The starting design is a 66-residue minibinder against the Activator of Hsp90 ATPase homologue 1/2-like C-terminal domain-containing protein from Paremcibacter congregatus. Its N-terminal loop runs along a target strand, its first helix makes scattered polar contacts, and its second helix supplies most of the interface.

Target sequence: MTEIANDIDPILKSVVIDKSPDAVFRFFVDHMSEWWPLEESCDATDNKPLARIVFPREIGQEIRGEYADGTGFVIGRLRHFEEPRRILFTWHWGWEPTEATEVEVSFTAEGSATRLDLVHRGWEKLGARGPKERRDHEGGWDLIIGELFRAWCAAKK

Starting binder: REARAFRDSTLSDEEFRELEEELEALKALIEALERDGDADPREIDRLKQRYSFFYQFFQLVERRRQ

Co-folded model of the target and the binder:
């Protein structure tokens, strides 16, 4: 039985945000619960949206989705944290932790603005599900980062 | 490989219907597993997490289509 999927191409996205790298980095990390569409995150049967996403600043700590009662689940784990230039974290929202993918976000100065680069790789860890999960997450990142985060940043002074 | 610009999040009618059908199927699966009594609660929790992630996308796209 031969697996054909060696590498599945990473998601590679870029956007320019008209704020400094220091600001965009802080907006991403410190304000994720404000720009992430949490009220739309209800599960299928309990109608229980996340109250927050807790993004850590210490390597090895968990990225968590938390409900209002303080319970929650692990979304991923921080692997690299180089403020204000780069973060790397694992991602397994809805998967086994051993199936985790990796997300890298880089913040590069372009004049007074920032180029945000997102790389999401490791889709082959999901086996046959990899190509579809990649496609679905790419659409998700287009909405959440490309539209919602960028608009949120633009609204700041 | 070259980085791509983030795309407009608008879906075609067919893409939206496919997403809606997938979420409905996932919800039905979760409900069936909850009734089973023998299903692995960790698997149920992971399916609920997957649903919640993609339901965010579905809801925002649905609102834009109106």
């Amino acid at each position: 039985m031969t697996e054909i999927a060696n590498d599945i191409d990473p998601i590679l996205k870029s956007v320019v945000i008209d704020k400094s790298p220091d600001a965009v980095f802080r907006f991403f990390v410190d304000h994720m619960s404000e720009w992430w569409p949490l009220e739309e995150s209800c599960d299928a049967t309990d109608n229980k949206p996340l109250a927050r996403i807790v993004f850590p600043r210490e390597i090895g700590q968990e990225i968590r989705g938390e409900y209002a009662d303080g319970t929650g689940f692990v979304i991923g784990r921080l692997r690299h944290f180089e403020e204000p230039r780069r973060i790397l974290f694992t991602w397994h929202w809805g998967w086994e932790p051993t199936e985790a993918t990796e997300v890298e976000v880089s913040f590069t100065a372009e004049g007074s603005a920032t180029r945000l680069d997102l790389v999401h790789r490791g889709w082959e860890k999901l086996g046959a599900r990899g190509p579809k999960e990649r496609r679905d997450h790419e659409g998700g990142w287009d909405l959440i980062i490309g539209e919602l985060f960028r608009a949120w940043c633009a609204a700041k002074k | 490989r070259e980085a791509r610009a983030f795309r407009d999040s608008t879906l075609s009618d067919e893409e939206f219907r496919e997403l809606e059908e997938e979420l409905e199927a996932l919800k039905a699966l979760i409900e069936a597993l909850e009734r089973d009594g023998d299903a692995d609660p960790r698997e149920i929790d992971r399916l609920k997490q997957r649903y919640s992630f993609f339901y965010q996308f579905f809801q925002l796209v649905e609102r834009r289509r109106q």

In the binder's loop, Arg4 pairs with the backbone of target Leu12 and Ser14, and Phe6 sits between that strand and a target helix. On its second helix, Phe53 meets the target's aromatic cluster of Trp36, Trp91, Trp93 and His137, while Phe57 and Leu60 lean on target Leu143. All structures and outcomes here are computed, and none has been measured. Each candidate is compared with the baseline, the best design so far, and its edits carry forward only if it improves on it.

The first candidate changes Arg1 to Glu, Ala5 to Ile and Phe57 to Asp, and its predicted binding outlook is strongly negative. It cannot be placed reliably on the target. Arg1 had a salt bridge to target Asp9, and Phe57 covered target Gly139 and Leu143. Acids plausibly suit neither spot, since one would face a like charge and the other a nonpolar surface.

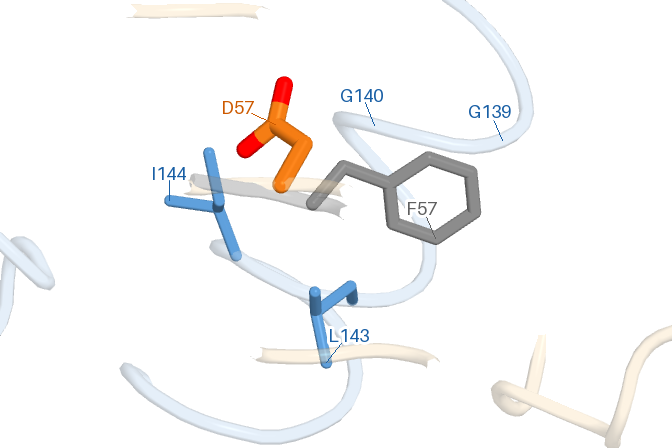
Phe57 to Asp laid onto the baseline pose near target Gly139 and Leu143, with the old side chain gray, the new one orange and target residues blue. Throughout, dashed lines are the polar contacts of just the one model drawn; the description keeps to bonds found in a majority of the models.

With Glu34 to Asp and Arg50 to Gln, the candidate is predicted to perform on par with the baseline. Asp34 loses the hydrogen bond to target Thr45. Gln50 trades a salt bridge with target Glu133 for a hydrogen bond to the target's Gly94 backbone and contact with Trp95, so gains and losses may cancel.

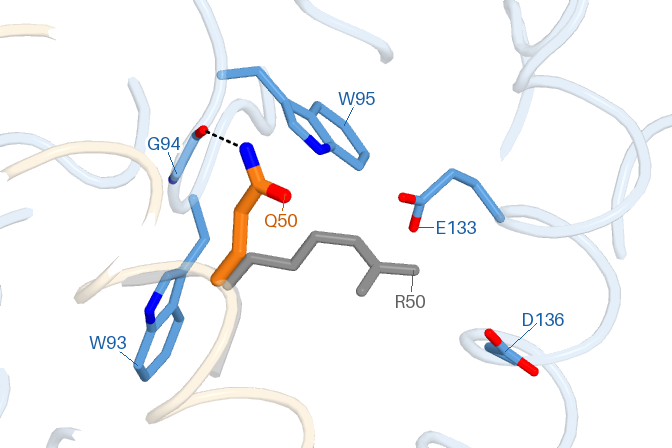
Arg50 to Gln beside target Gly94, Trp95 and Glu133.

If you change Tyr51 to Trp and Leu60 to Pro, predicted binding goes down, and no dependable pose emerges. Tyr51 lay against target Asp43 and Ala44, and Leu60 against target Pro37, Glu40 and Leu143. Proline disrupts helical hydrogen bonding, making it the natural suspect, though the edits aren't separated.

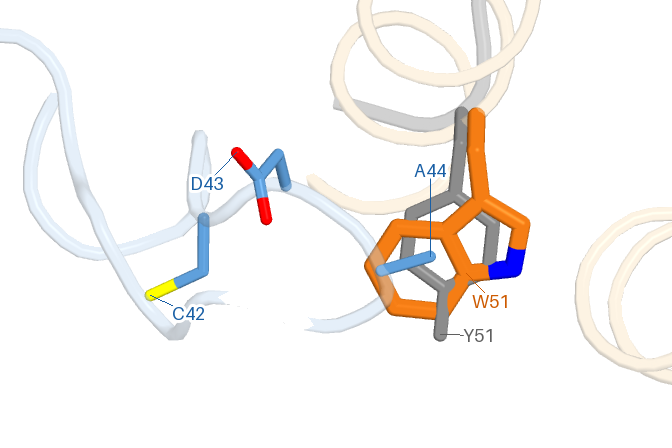
Tyr51 to Trp beside target Cys42, Asp43 and Ala44.

The candidate with Arg7 to Gly, Phe53 to Trp and Arg64 to His is predicted to bind better. Trp53 keeps the aromatic cluster and also reaches target Trp141 and Ile144, suggesting that the larger ring fills the site more fully. Gly7 removes a positive charge near target Lys13 but loosens contact with target Asp142, and His64 replaces a salt bridge to target Glu147 with a hydrogen bond. All three edits enter the baseline.

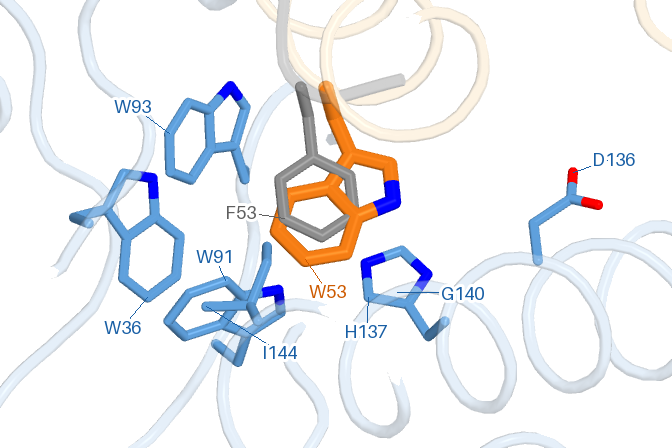
Phe53 to Trp among target Trp36, Trp91, Trp93 and His137.

For Gly7 to Asn, Arg46 to Leu and Leu60 to Tyr, the computed outlook is strongly negative, with no trustworthy placement. Leu46 cannot keep the salt bridge to target Glu96. Leu60 was nestled among target Pro37, Leu143, Ile144 and Leu148, where tyrosine may be too bulky.

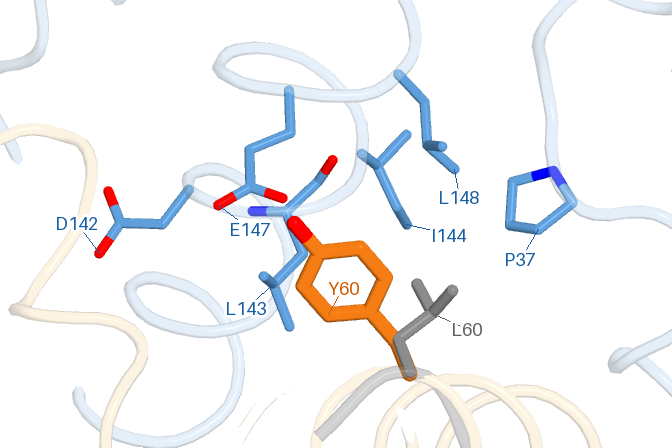
Leu60 to Tyr laid onto the baseline pose near target Pro37, Leu143 and Leu148.

Changing Lys27 to Tyr and Gln56 to Asn gives far worse predicted performance than the baseline and leaves the pose uncertain. Lys27 touched target Ala44, while Gln56 hydrogen-bonded to target Trp36 and the Glu40 backbone. A shorter amide may fit poorly, but Tyr27 could also be responsible.

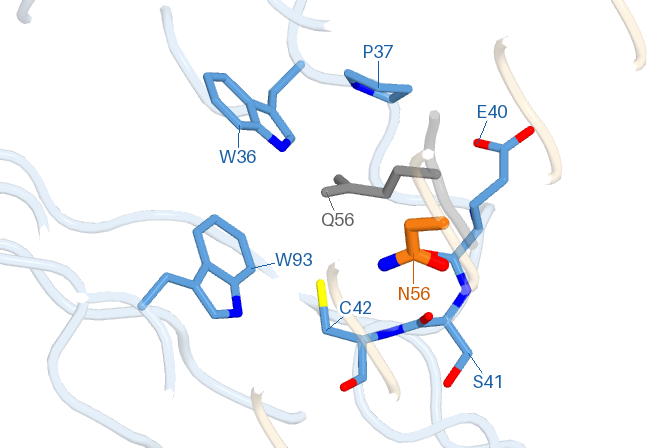
Gln56 to Asn near target Trp36, Glu40 and Ser41.

Change Ser52 to Val and Gln59 to Arg, and predicted binding goes up. Ser52 hydrogen-bonded to target Trp93, whereas valine nestles against target Asp43, Leu50, Phe73 and Trp93, a largely hydrophobic pocket that seems to suit it. Arg59 adds a salt bridge to target Glu40. Either edit could drive the gain, and both are kept.

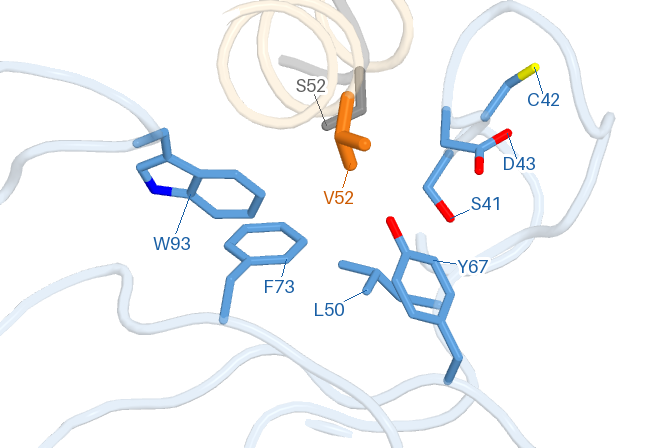
Ser52 to Val among target Leu50, Phe73 and Trp93.

The candidate with Arg46 to Leu and Gln56 to Ser is expected to bind about as well. Leu46 lies along target Gly94 to Glu96, and binder Arg42 takes over its salt bridge. Ser56 loses the hydrogen bond to target Trp36 but pairs its backbone with target Glu40, so a short side chain here isn't necessarily harmful.

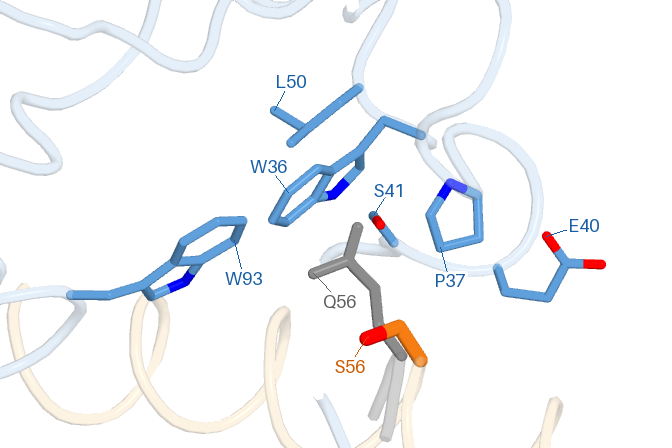
Gln56 to Ser near target Trp36, Glu40 and Ser41.

For Ala3 to Arg, Asp8 to Gly and Tyr55 to Asn, the modelled outlook is neutral. Arg3 gains a salt bridge to target Asp117. Gly8 gives up one to target Lys13, but also removes an acid near target Glu138 and Asp142. Asn55 swaps ring packing for a hydrogen bond to the target's Cys42 backbone.

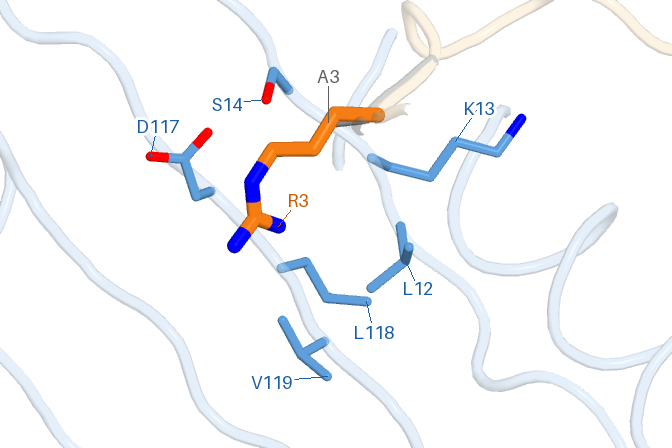
Ala3 to Arg near target Leu12, Lys13 and Asp117.

With Gly7 to Ala, Glu34 to Lys and Arg50 to Glu, the candidate is predicted to perform far worse. Ala7 keeps the backbone bond to target Asp142, while Lys34 loses the hydrogen bond to target Thr45. Glu50 leaves target Gly94 and Trp95 and sits near target Glu133. Repulsion there would fit the earlier tolerance of neutral glutamine.

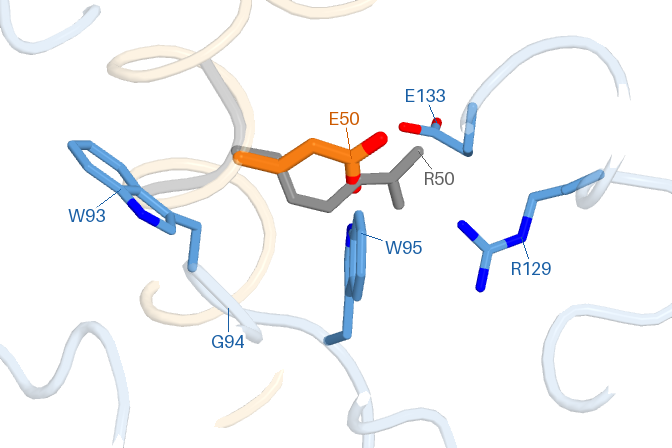
Arg50 to Glu near target Trp95, Arg129 and Glu133.

If you change Glu22 to Met and Gln49 to Glu, computed binding goes down. Met22 loses the salt bridge to target Lys132 and finds no lasting partner. Glu49 stays against target Phe73 and Gly94, even adding a hydrogen bond, but shielding its charge from water may be costly.

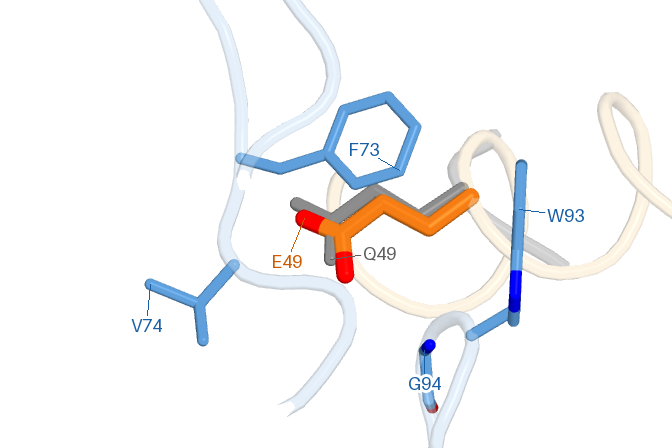
Gln49 to Glu beside target Phe73 and Gly94.

The candidate with Glu22 to Arg and Gln56 to Met is predicted to bind better. Arg22 bridges to target Asp136, formerly a like charge, though it now neighbors target Lys132 and Arg135. Binder Glu18 picks up the Lys132 bridge. Met56 exchanges its predecessor's hydrogen bond for broad contact with target Trp36, Pro37, Glu40, Ser41 and Ile144, plausibly a better match for this partly nonpolar site. Both edits join the baseline.

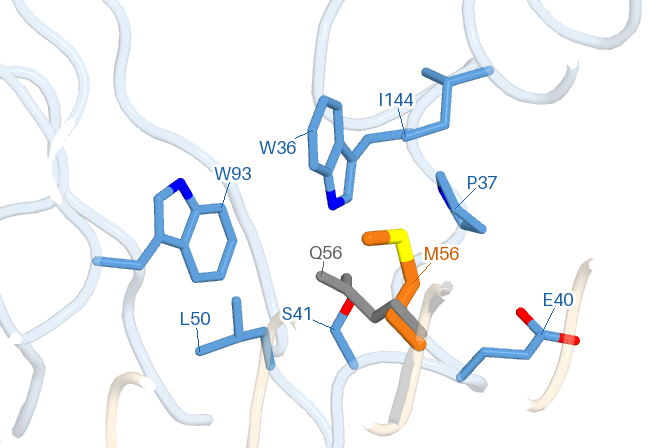
Gln56 to Met among target Trp36, Pro37 and Ile144.

For Leu19 to Phe and Gln49 to Arg, the predicted outlook is strongly negative. Position 19 only grazes target Asp136 either way. Arg49 keeps target Phe73 but loses Gly94, and binder Val52 slips off target Leu50. These modest shifts don't explain so large a drop.

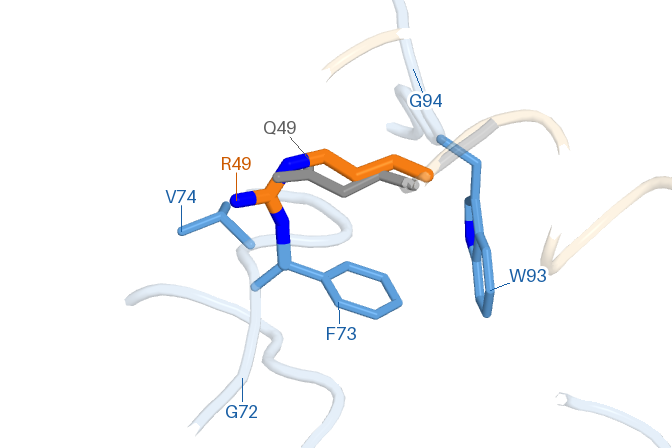
Gln49 to Arg beside target Phe73, Trp93 and Gly94.

With Ala3 to Tyr and Val52 to Met, modelled performance is worse than the baseline. Tyr3 extends its contacts to target Ser14, Asp117 and Val119. Met52 reaches target Tyr67 and loses Asp43, while binder Leu60 leaves target Ile144. The longer side chain may be nudging the helix out of its seat.

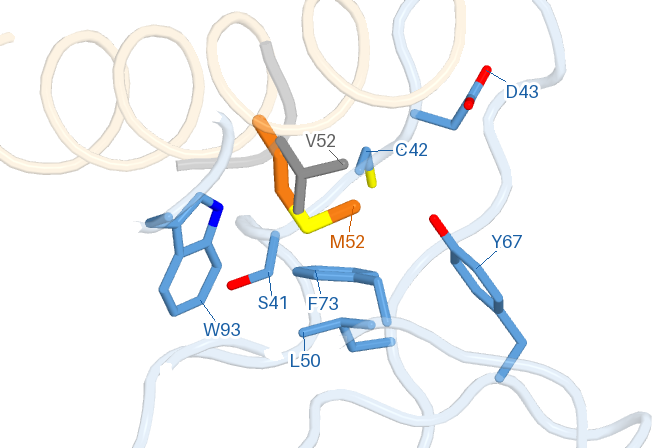
Val52 to Met among target Leu50, Tyr67 and Phe73.

Change Arg22 to Phe, Glu34 to Asp and Phe57 to Tyr, and expected binding falls. Phe22 still touches target Lys132, but the salt bridges to target Asp136 and from binder Glu18 to Lys132 disappear, a plausible cause. Position 34 has no stable contact either way. Tyr57 keeps its neighbors and adds target Leu143, though its hydroxyl could carry a cost.

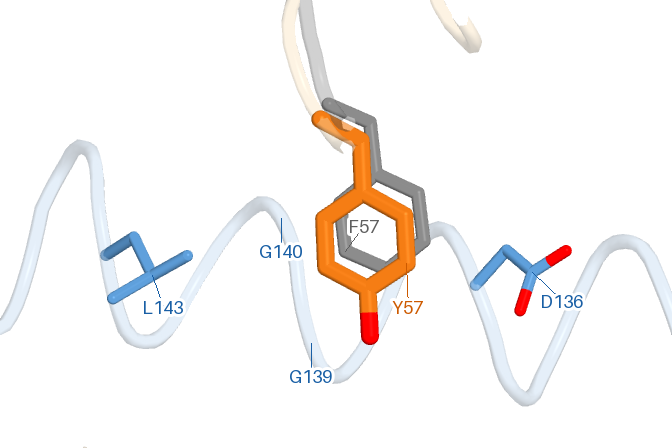
Phe57 to Tyr over target Asp136, Gly139, Gly140 and Leu143.

The candidate with Leu60 to Gln and Arg63 to Gln is predicted to bind far worse, and no convincing complex forms. Gln60 would put a polar amide on the hydrophobic patch around target Leu143, and Gln63 cannot preserve the salt bridge to target Glu40. Either loss could matter.

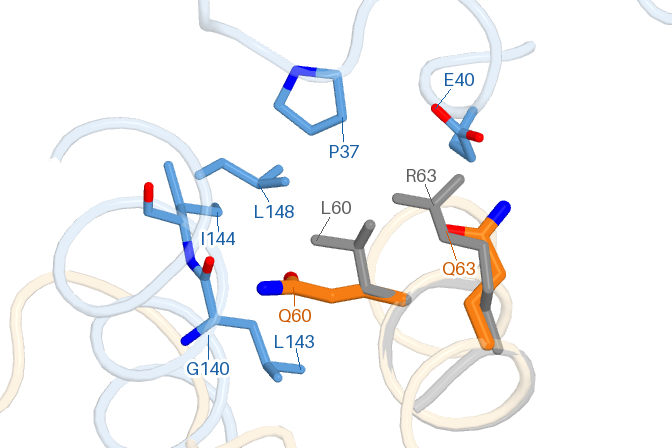
Leu60 to Gln and Arg63 to Gln laid onto the baseline pose near target Pro37, Glu40 and Leu143.

For Ala5 to Pro and Arg46 to Asn, the computed outlook is neutral. Proline, like alanine, only brushes target Lys13 and Ser14. Asn46 stays against target Gly94 without the salt bridge to Glu96, which suggests that bridge is dispensable.

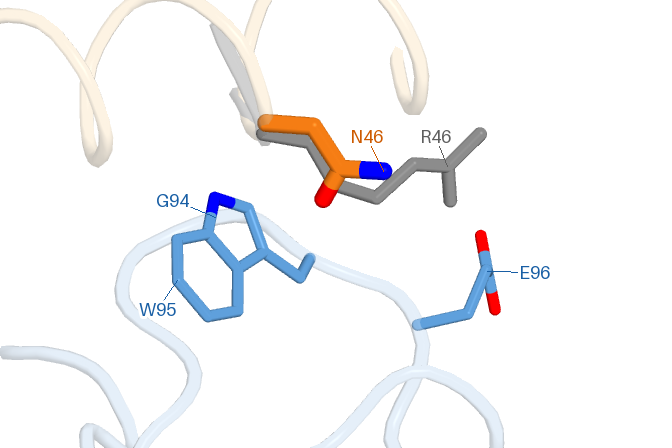
Arg46 to Asn beside target Gly94, Trp95 and Glu96.

The best design overall carries Arg7 to Gly, Glu22 to Arg, Ser52 to Val, Phe53 to Trp, Gln56 to Met, Gln59 to Arg and Arg64 to His. It is predicted to bind far better than the start, with a confidently modelled interface.

Final binder: REARAFGDSTLSDEEFRELEERLEALKALIEALERDGDADPREIDRLKQRYVWFYMFFRLVERHRQ

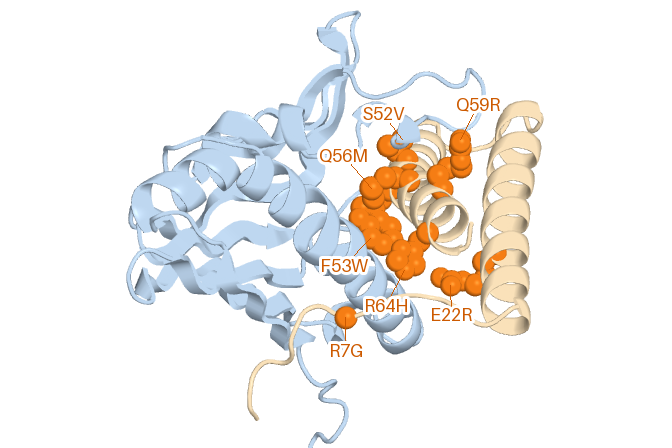
The final complex, with the target pale blue, the binder pale orange and side chains that differ from the start as orange spheres.

The predictions favor a hydrophobic face on the binder's second helix, although the edits came in groups and individual credit is inferred. That means compact valine at 52 against target Phe73 and Trp93, tryptophan at 53 by target Trp93 and His137, and flexible methionine at 56 by target Trp36. It continues with phenylalanine at 57 over target Gly139 and Gly140, and leucine at 60 on the target's Leu143 patch. The loop's Arg4 and Phe6, never edited, hold the target strand.

Around that core, the predictions favor complementary charges, with binder Glu18 facing target Lys132, binder Arg22 facing target Asp136, and binder Arg63 facing target Glu40. Binder position 46 appears forgiving. The binder changes to avoid, judging by the candidates they appear in, are either charge at 49, an acid at 50 or 57, a nonpolar residue at 22, a long side chain at 52, and proline, tyrosine or glutamine at 60.